Side-chain changes in a minibinder against a DUF503 protein

The surface that the binder covered was a face of β-strands, bordered by loops and a helix, on a DUF503 domain-containing protein from Chloroflexota. The binder was a helical protein of 90 residues, and each variant was compared with the best design so far, called the incumbent. All structures and binding outcomes described here were computed, and none was measured.

Target sequence: MSKTIIGLCELELYISHAISLKDKRMVVKSLLKRLHNQFNVGASEIDLLDSPQSSLIAIVCVSNSTRHAHSVLQKTIKWIESNYPEAMIANESIEML

Starting binder sequence: SMTLKERIAKALRQIVEVGKEKGYDFHMLLPVAVQEVARLHAESRRAARGESLGEEEEKEEAEEIMDAMVLTEEQKQAYREIMAAVKRRQ

Backbone model:
């Protein structure tokens, strides 16, 4: 009997070159759109919505395998680091639920 | 008393369970799950300030969060349907 595994990753991002809320929101919107295109994940900004340089992002995946769910989230984090160097990861957590 | 992480874990398991029962695939369940994580974080921030919302205010907040996340109408309806069912099973 397979069990459904939910992976949850929360990332706090600091966008060093953002000088306004509009700048931060443009980076976050682009990141979320590309995440959805690259990975089978749900993703959204969940806090710090009015901060001009910081954002808290939730990323969720669902799988029949804990190893696979964890791998998807780790690959997602690596992809963000590679493709958005201006968005420093200030804090990260991963939980398998 | 449950921590925020414990509340999120419980909510996400219920969303997946109920969503599968209703025939939603994982693609539709992902945005529903993320919406609920966002709502629970908002609730936690209010609790830290000693604040709470009534039932109608909670529904309005959930709608505002879904609007801000640019969910499709299909995704919003899935969220409402799933969360209503989750609440009824408590």
């Amino acid at each position: 009997m397979s069990k459904t595994i939910i992976g949850l990753c929360e990332l706090e991002l600091y966008i060093s070159h953002a000088i306004s809320l509009k700048d931060k929101r443009m980076v976050v919107k682009s990141l979320l759109k590309r995440l959805h295109n690259q990975f089978n994940v749900g993703a959204s900004e969940i806090d710090l919505l009015d901060s001009p340089q910081s954002s808290l992002i939730a990323i969720v995946c669902v799988s029949n395998s804990t190893r696979h769910a964890h791998s998807v989230l780790q690959k997602t984090i690596k992809w963000i680091e590679s493709n958005y160097p201006e968005a420093m990861i200030a804090n990260e957590s991963i939980e398998m639920l | 008393s449950m921590t925020l992480k414990e509340r999120i874990a419980k909510a996400l398991r219920q969303i997946v369970e109920v969503g599968k029962e209703k025939g939603y695939d994982f693609h539709m369940l992902l945005p529903v799950a993320v919406q609920e994580v966002a709502r629970l974080h908002a609730e936690s921030r209010r609790a830290a300030r000693g604040e709470s919302l009534g039932e109608e205010e909670e529904k309005e907040e959930a709608e505002e969060i879904m609007d801000a996340m640019v969910l499709t109408e299909e995704q919003k309806q899935a969220y409402r349907e799933i969360m209503a069912a989750v609440k009824r099973r408590q």

The first trial changed Val34 to Ala in the binder's second helix and was predicted to boost binding. Valine had rested against target strand residues Gly42, Ala43, Ser44 and Val60. Alanine stayed against Gly42 and Ala43 and formed a hydrogen bond from its backbone to Ser44, which suggested that a smaller side chain let the helix sit closer to the strand. This variant became the incumbent.

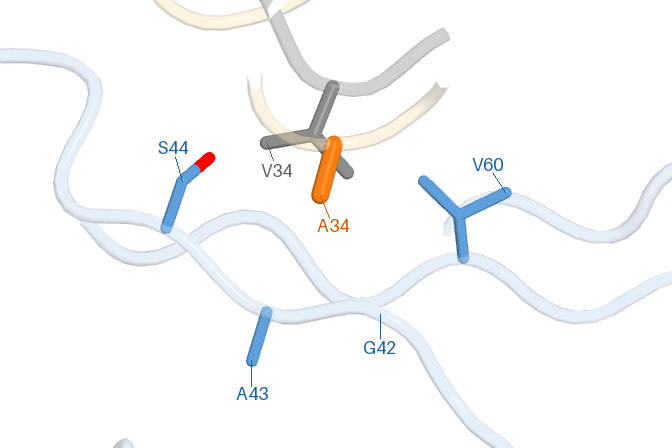
Binder Val34 to Ala, with the old side chain gray, the new one orange, and target Gly42, Ala43, Ser44 and Val60 blue. These views use one predicted model apiece and draw its polar contacts as dashes; the description keeps to bonds found in a majority of the models.

Ala38 to Ile in the second helix, paired with Met69 to Thr in the third, sharply diminished predicted binding and was discarded. Isoleucine added target Ser44 to the existing contact with Ile46. Threonine, however, only grazed Ser44 and gave up methionine's packing and backbone hydrogen bond with target His36. Crowding at one position or lost contact at the other could have been responsible.

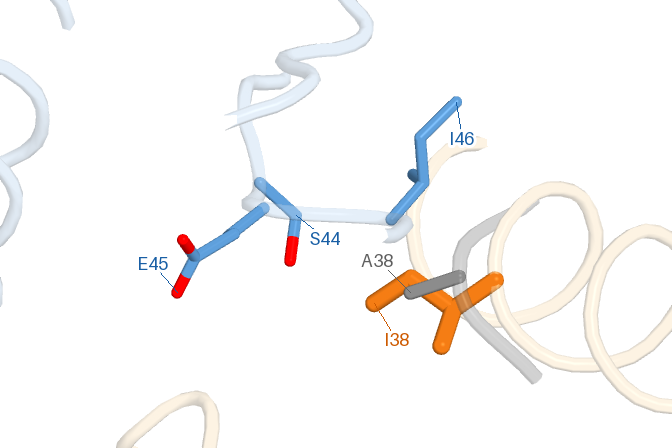
Binder Ala38 to Ile beside target Ser44, Glu45 and Ile46.

Changing Leu71 to Ala, in a binder loop, left predicted binding about the same. Leucine had only brushed target His36, so there was probably little to lose when alanine made no steady contact. The incumbent stood.

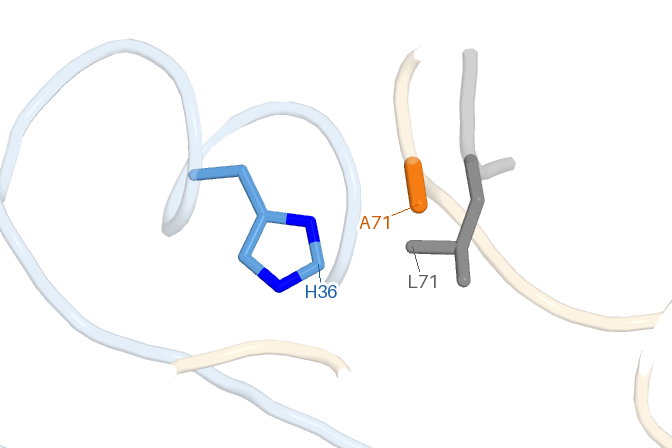
Binder Leu71 to Ala near target His36.

The fourth trial, Phe26 to Leu in the second helix, made little difference to modelled binding and was not retained. The ring had touched target Val62 and Ser63, whereas leucine met only Val62. An aliphatic side chain apparently served as well as an aromatic one here.

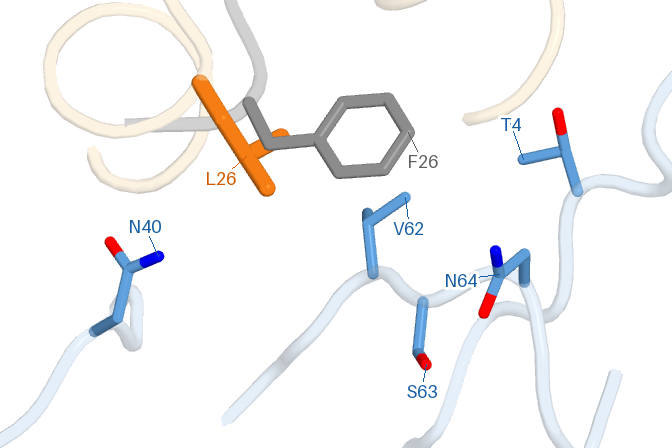
Binder Phe26 to Leu with target Thr4, Asn40, Val62, Ser63 and Asn64.

Ala34 to Arg was predicted to diminish binding greatly. Alanine had fitted against target Gly42 and Ala43, but the arginine variant could not be placed on the target with confidence. A long, charged side chain probably had no room so close to the strand, and alanine stayed.

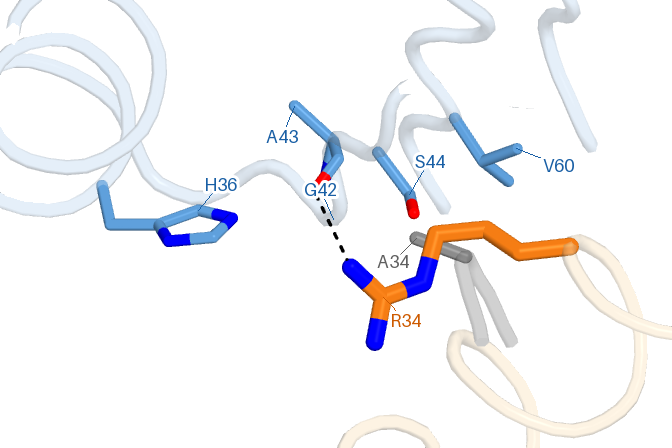
Binder Ala34 to Arg with target His36, Gly42, Ala43, Ser44 and Val60.

The sixth trial combined Phe26 to Tyr with Ala34 to Asn, and predicted binding fell far below that of the incumbent. Tyrosine kept contact with target Val62 but not Ser63. Asparagine hydrogen-bonded to the backbone of target Gly42, while alanine's backbone bond to Ser44 disappeared. A larger, polar residue at position 34 was a plausible cause, although neither change was tested alone.

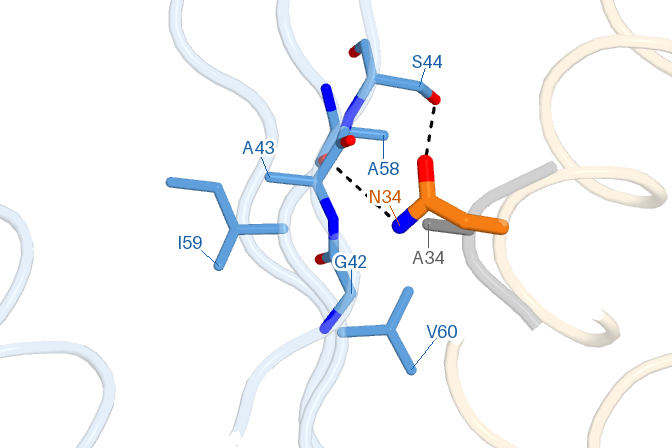
Binder Ala34 to Asn among target Gly42, Ala43, Ser44 and Val60.

With Ala34 to Ser, modelled binding diminished. Serine preserved alanine's contacts and added a hydrogen bond to the backbone of target Ala43, while packing on target Val60 and Ile46 was lost elsewhere. Burying a hydroxyl means stripping away its water, and the new bond may not have repaid that cost. Alanine was kept.

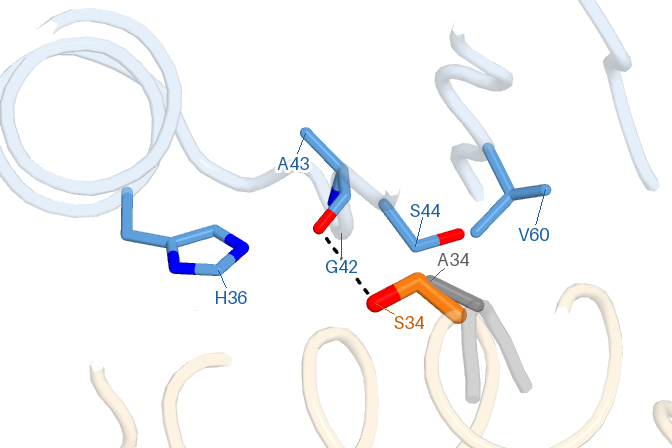
Binder Ala34 to Ser with target His36, Gly42, Ala43, Ser44 and Val60.

Val70 to Gln, in the loop after the binder's third helix, was predicted to leave binding essentially unchanged. Valine had lain against Lys29 and Lys33 of the target helix, and glutamine retained only Lys29. The Lys33 contact therefore seemed dispensable, and the incumbent remained.

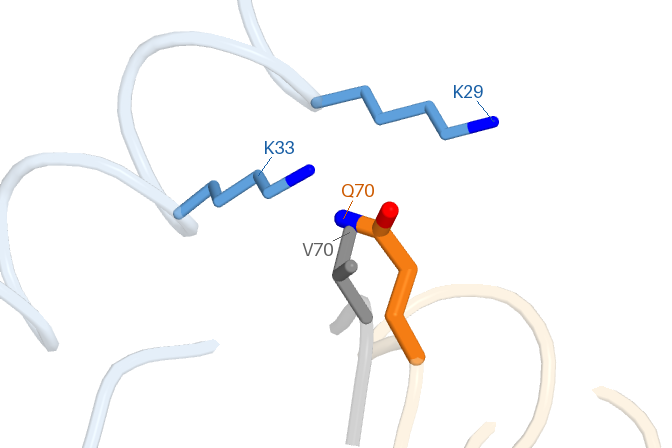
Binder Val70 to Gln beside target Lys29 and Lys33.

In the ninth trial, Pro31 to Ile in the second helix and Ala85 to Glu in the fourth together boosted predicted binding. Proline had scarcely reached target Gly42, whereas isoleucine settled against target His36, and nearby binder His27 gained hydrogen bonds to the backbones of target His36 and Phe39. Position 85 had no steady target contact in either form. Better packing and the removal of a helix-straining proline offered a likely explanation, but a contribution from glutamate could not be excluded. Both changes entered the incumbent.

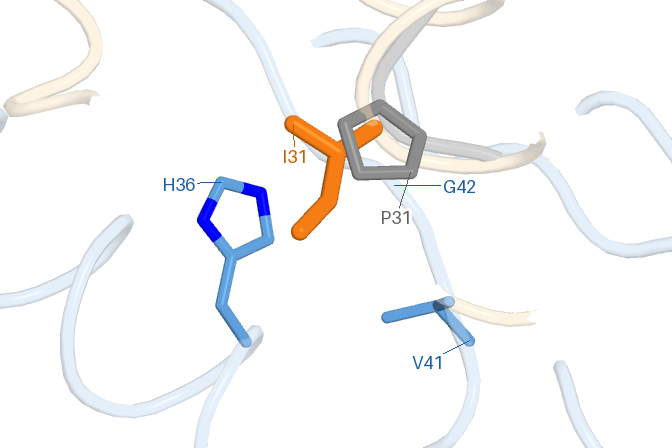
Binder Pro31 to Ile with target His36, Val41 and Gly42.

Ala9 to Val in the first helix, together with His27 to Trp in the second, was predicted to diminish binding severely. Valine touched target Leu97 just as alanine had. Tryptophan lay against target His36, Asn40 and Val41 but lost histidine's hydrogen bonds to the backbones of His36, Phe39 and Val41. Bulk may have been a poor substitute for those bonds, though valine's share was unknown. Neither change was kept.

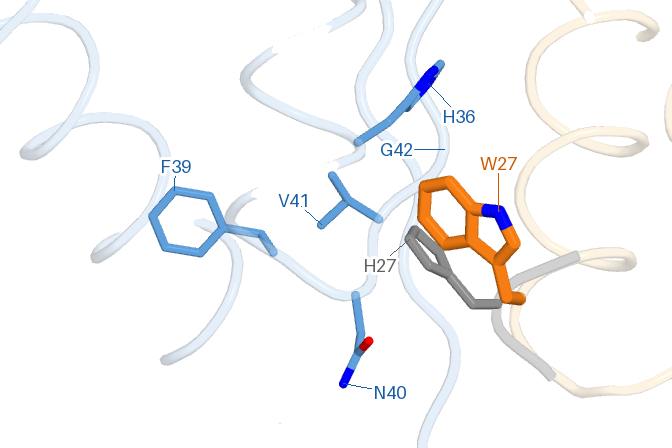
Binder His27 to Trp with target His36, Phe39, Asn40, Val41 and Gly42.

Changing Ala38 to Met diminished computed binding. Alanine had only skimmed target Ser44, Glu45 and Ile46, while methionine packed against Ile46 and Leu49. The added contacts did not explain the decline, although this result and the earlier isoleucine variant were both consistent with limited room at position 38. Alanine was retained.

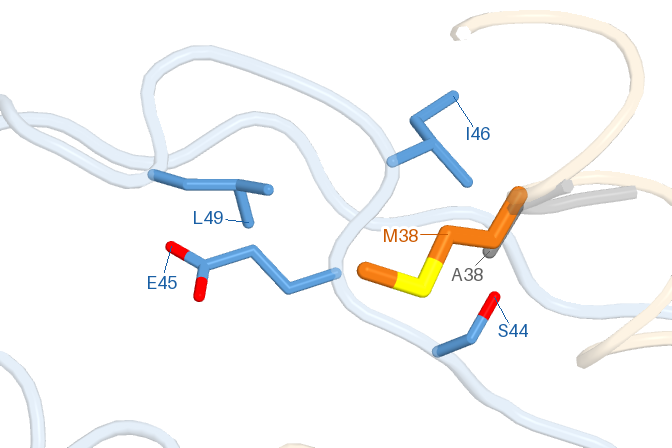
Binder Ala38 to Met beside target Ser44, Glu45, Ile46 and Leu49.

The twelfth trial, Asp67 to Pro in the third helix, was predicted to diminish binding and was set aside. Both residues made only glancing contact with target Lys29, so the local contacts offered little explanation. Proline lacks the amide hydrogen used in helical hydrogen bonding and may have disturbed the binder itself.

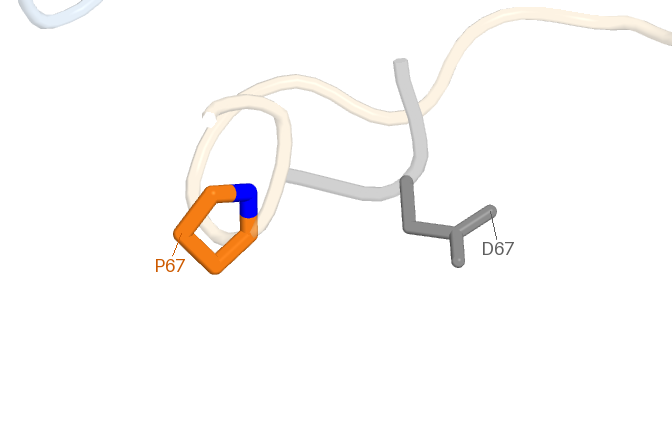
Binder Asp67 to Pro, with the old binder laid onto the new pose and no target residue close enough to draw.

Phe26 to Asp and His41 to Arg, both in the second helix, jointly left predicted binding about level with the incumbent. Aspartate still touched target Val62. Arginine kept histidine's contact with target Ile46 and formed a salt bridge to Glu10, while binder Lys5 lost its own bridge to that glutamate. One charge pair may simply have replaced another, or the two changes may have offset each other. Neither was carried forward.

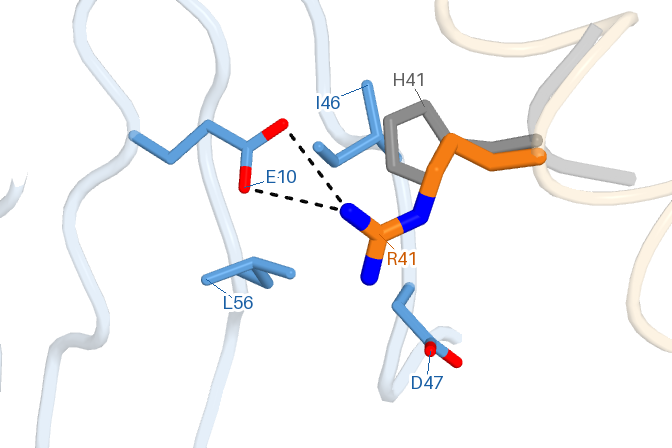
Binder His41 to Arg with target Glu10, Ile46, Asp47 and Leu56.

Leu30 to Lys, in the second helix, was predicted to boost binding. Leucine had contacted target Val41, Cys61 and Val62, whereas lysine lay along Asn40, Val41 and Gly42 and hydrogen-bonded to Asn40. The binder's first helix also gained contacts with target Thr4 and Ile6. Lysine's hydrocarbon stem and charged tip probably suited a loop offering both nonpolar surface and a polar partner. This variant became the incumbent.

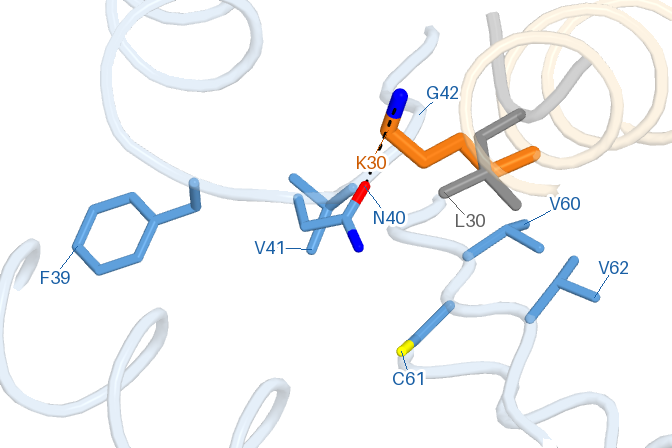
Binder Leu30 to Lys among target Asn40, Val41, Gly42, Cys61 and Val62.

Ala34 to Ser was then tried in this new background, where it diminished predicted binding again. Serine matched alanine's contacts with target Gly42, Ala43, Ser44 and Val60 and added a hydrogen bond to the Ala43 backbone. With no contact lost, the cost of burying a hydroxyl became a more persuasive explanation. Alanine stayed in place.

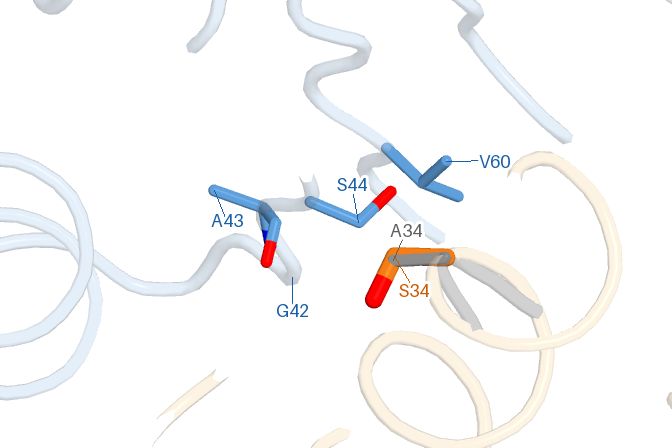
Binder Ala34 to Ser against target Gly42, Ala43, Ser44 and Val60.

Ala9 to Gly, in the first helix, had no appreciable effect on modelled binding and was not adopted. Alanine's packing against target Leu97 dwindled to a slight touch, implying that this methyl group contributed little.

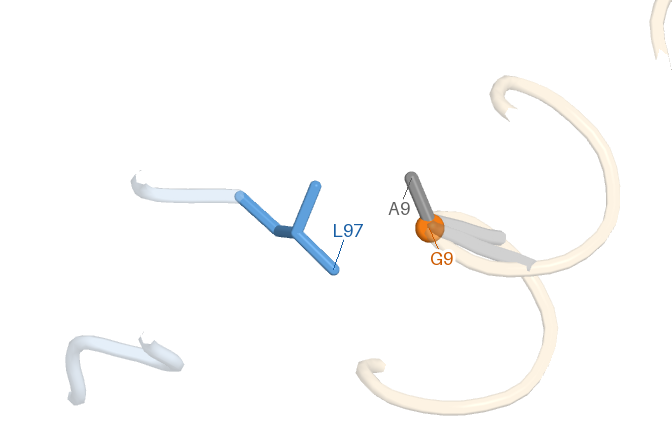
Binder Ala9 to Gly near target Leu97.

After the loop change Val70 to Ile, predicted binding was much as before. Both side chains rested on target Lys29 and Lys33, so the extra carbon found no new partner. Binder Met69 lost its backbone hydrogen bond to target His36 without evident cost, and the incumbent held.

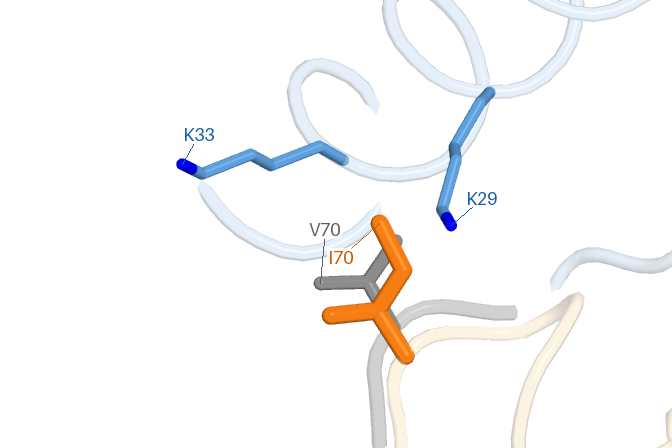
Binder Val70 to Ile beside target Lys29 and Lys33.

The best design of the series was that of the fourteenth trial, which carried Leu30 to Lys, Pro31 to Ile, Val34 to Ala and Ala85 to Glu. It was predicted to bind far better than the starting design, and its interface was modelled with confidence.

Final binder sequence: SMTLKERIAKALRQIVEVGKEKGYDFHMLKIVAAQEVARLHAESRRAARGESLGEEEEKEEAEEIMDAMVLTEEQKQAYREIMAEVKRRQ

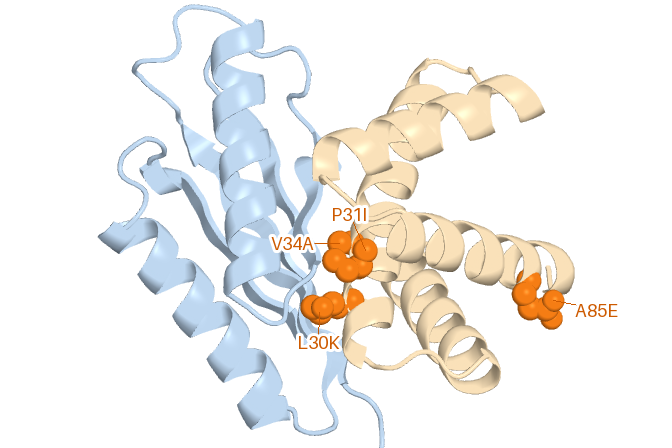
The final complex, with the target pale blue, the binder pale orange and side chains that differ from the start as orange spheres.

Overall, the predictions favored a binder whose second helix lay close along the target strand from Gly42 to Asp47. The clearest preference was for a small, nonpolar side chain at binder position 34, where alanine outranked valine, serine and arginine, and alanine also fared best at position 38. Toward target His36 and Asn40, the favored arrangement was a long, polar-tipped lysine at 30, a hydrophobic isoleucine at 31 and a hydrogen-bonding histidine at 27, although the evidence for the latter two came from paired changes. Farther along the helix, binder Val37 and His41 covered target Ile46, and binder Arg45 formed a salt bridge with target Asp47. On the flanks, binder Leu12 and Val16 covered target Ile6, while binder Met69 met target His36 and Ser44.

Binder positions 9, 26, 70 and 71 tolerated the single changes tried there. The predictions argued against bulk at 34 or 38, a polar group at 34 even when it added a hydrogen bond, proline at 67 in the third helix and, less certainly, giving up the contacts of binder His27 or Met69.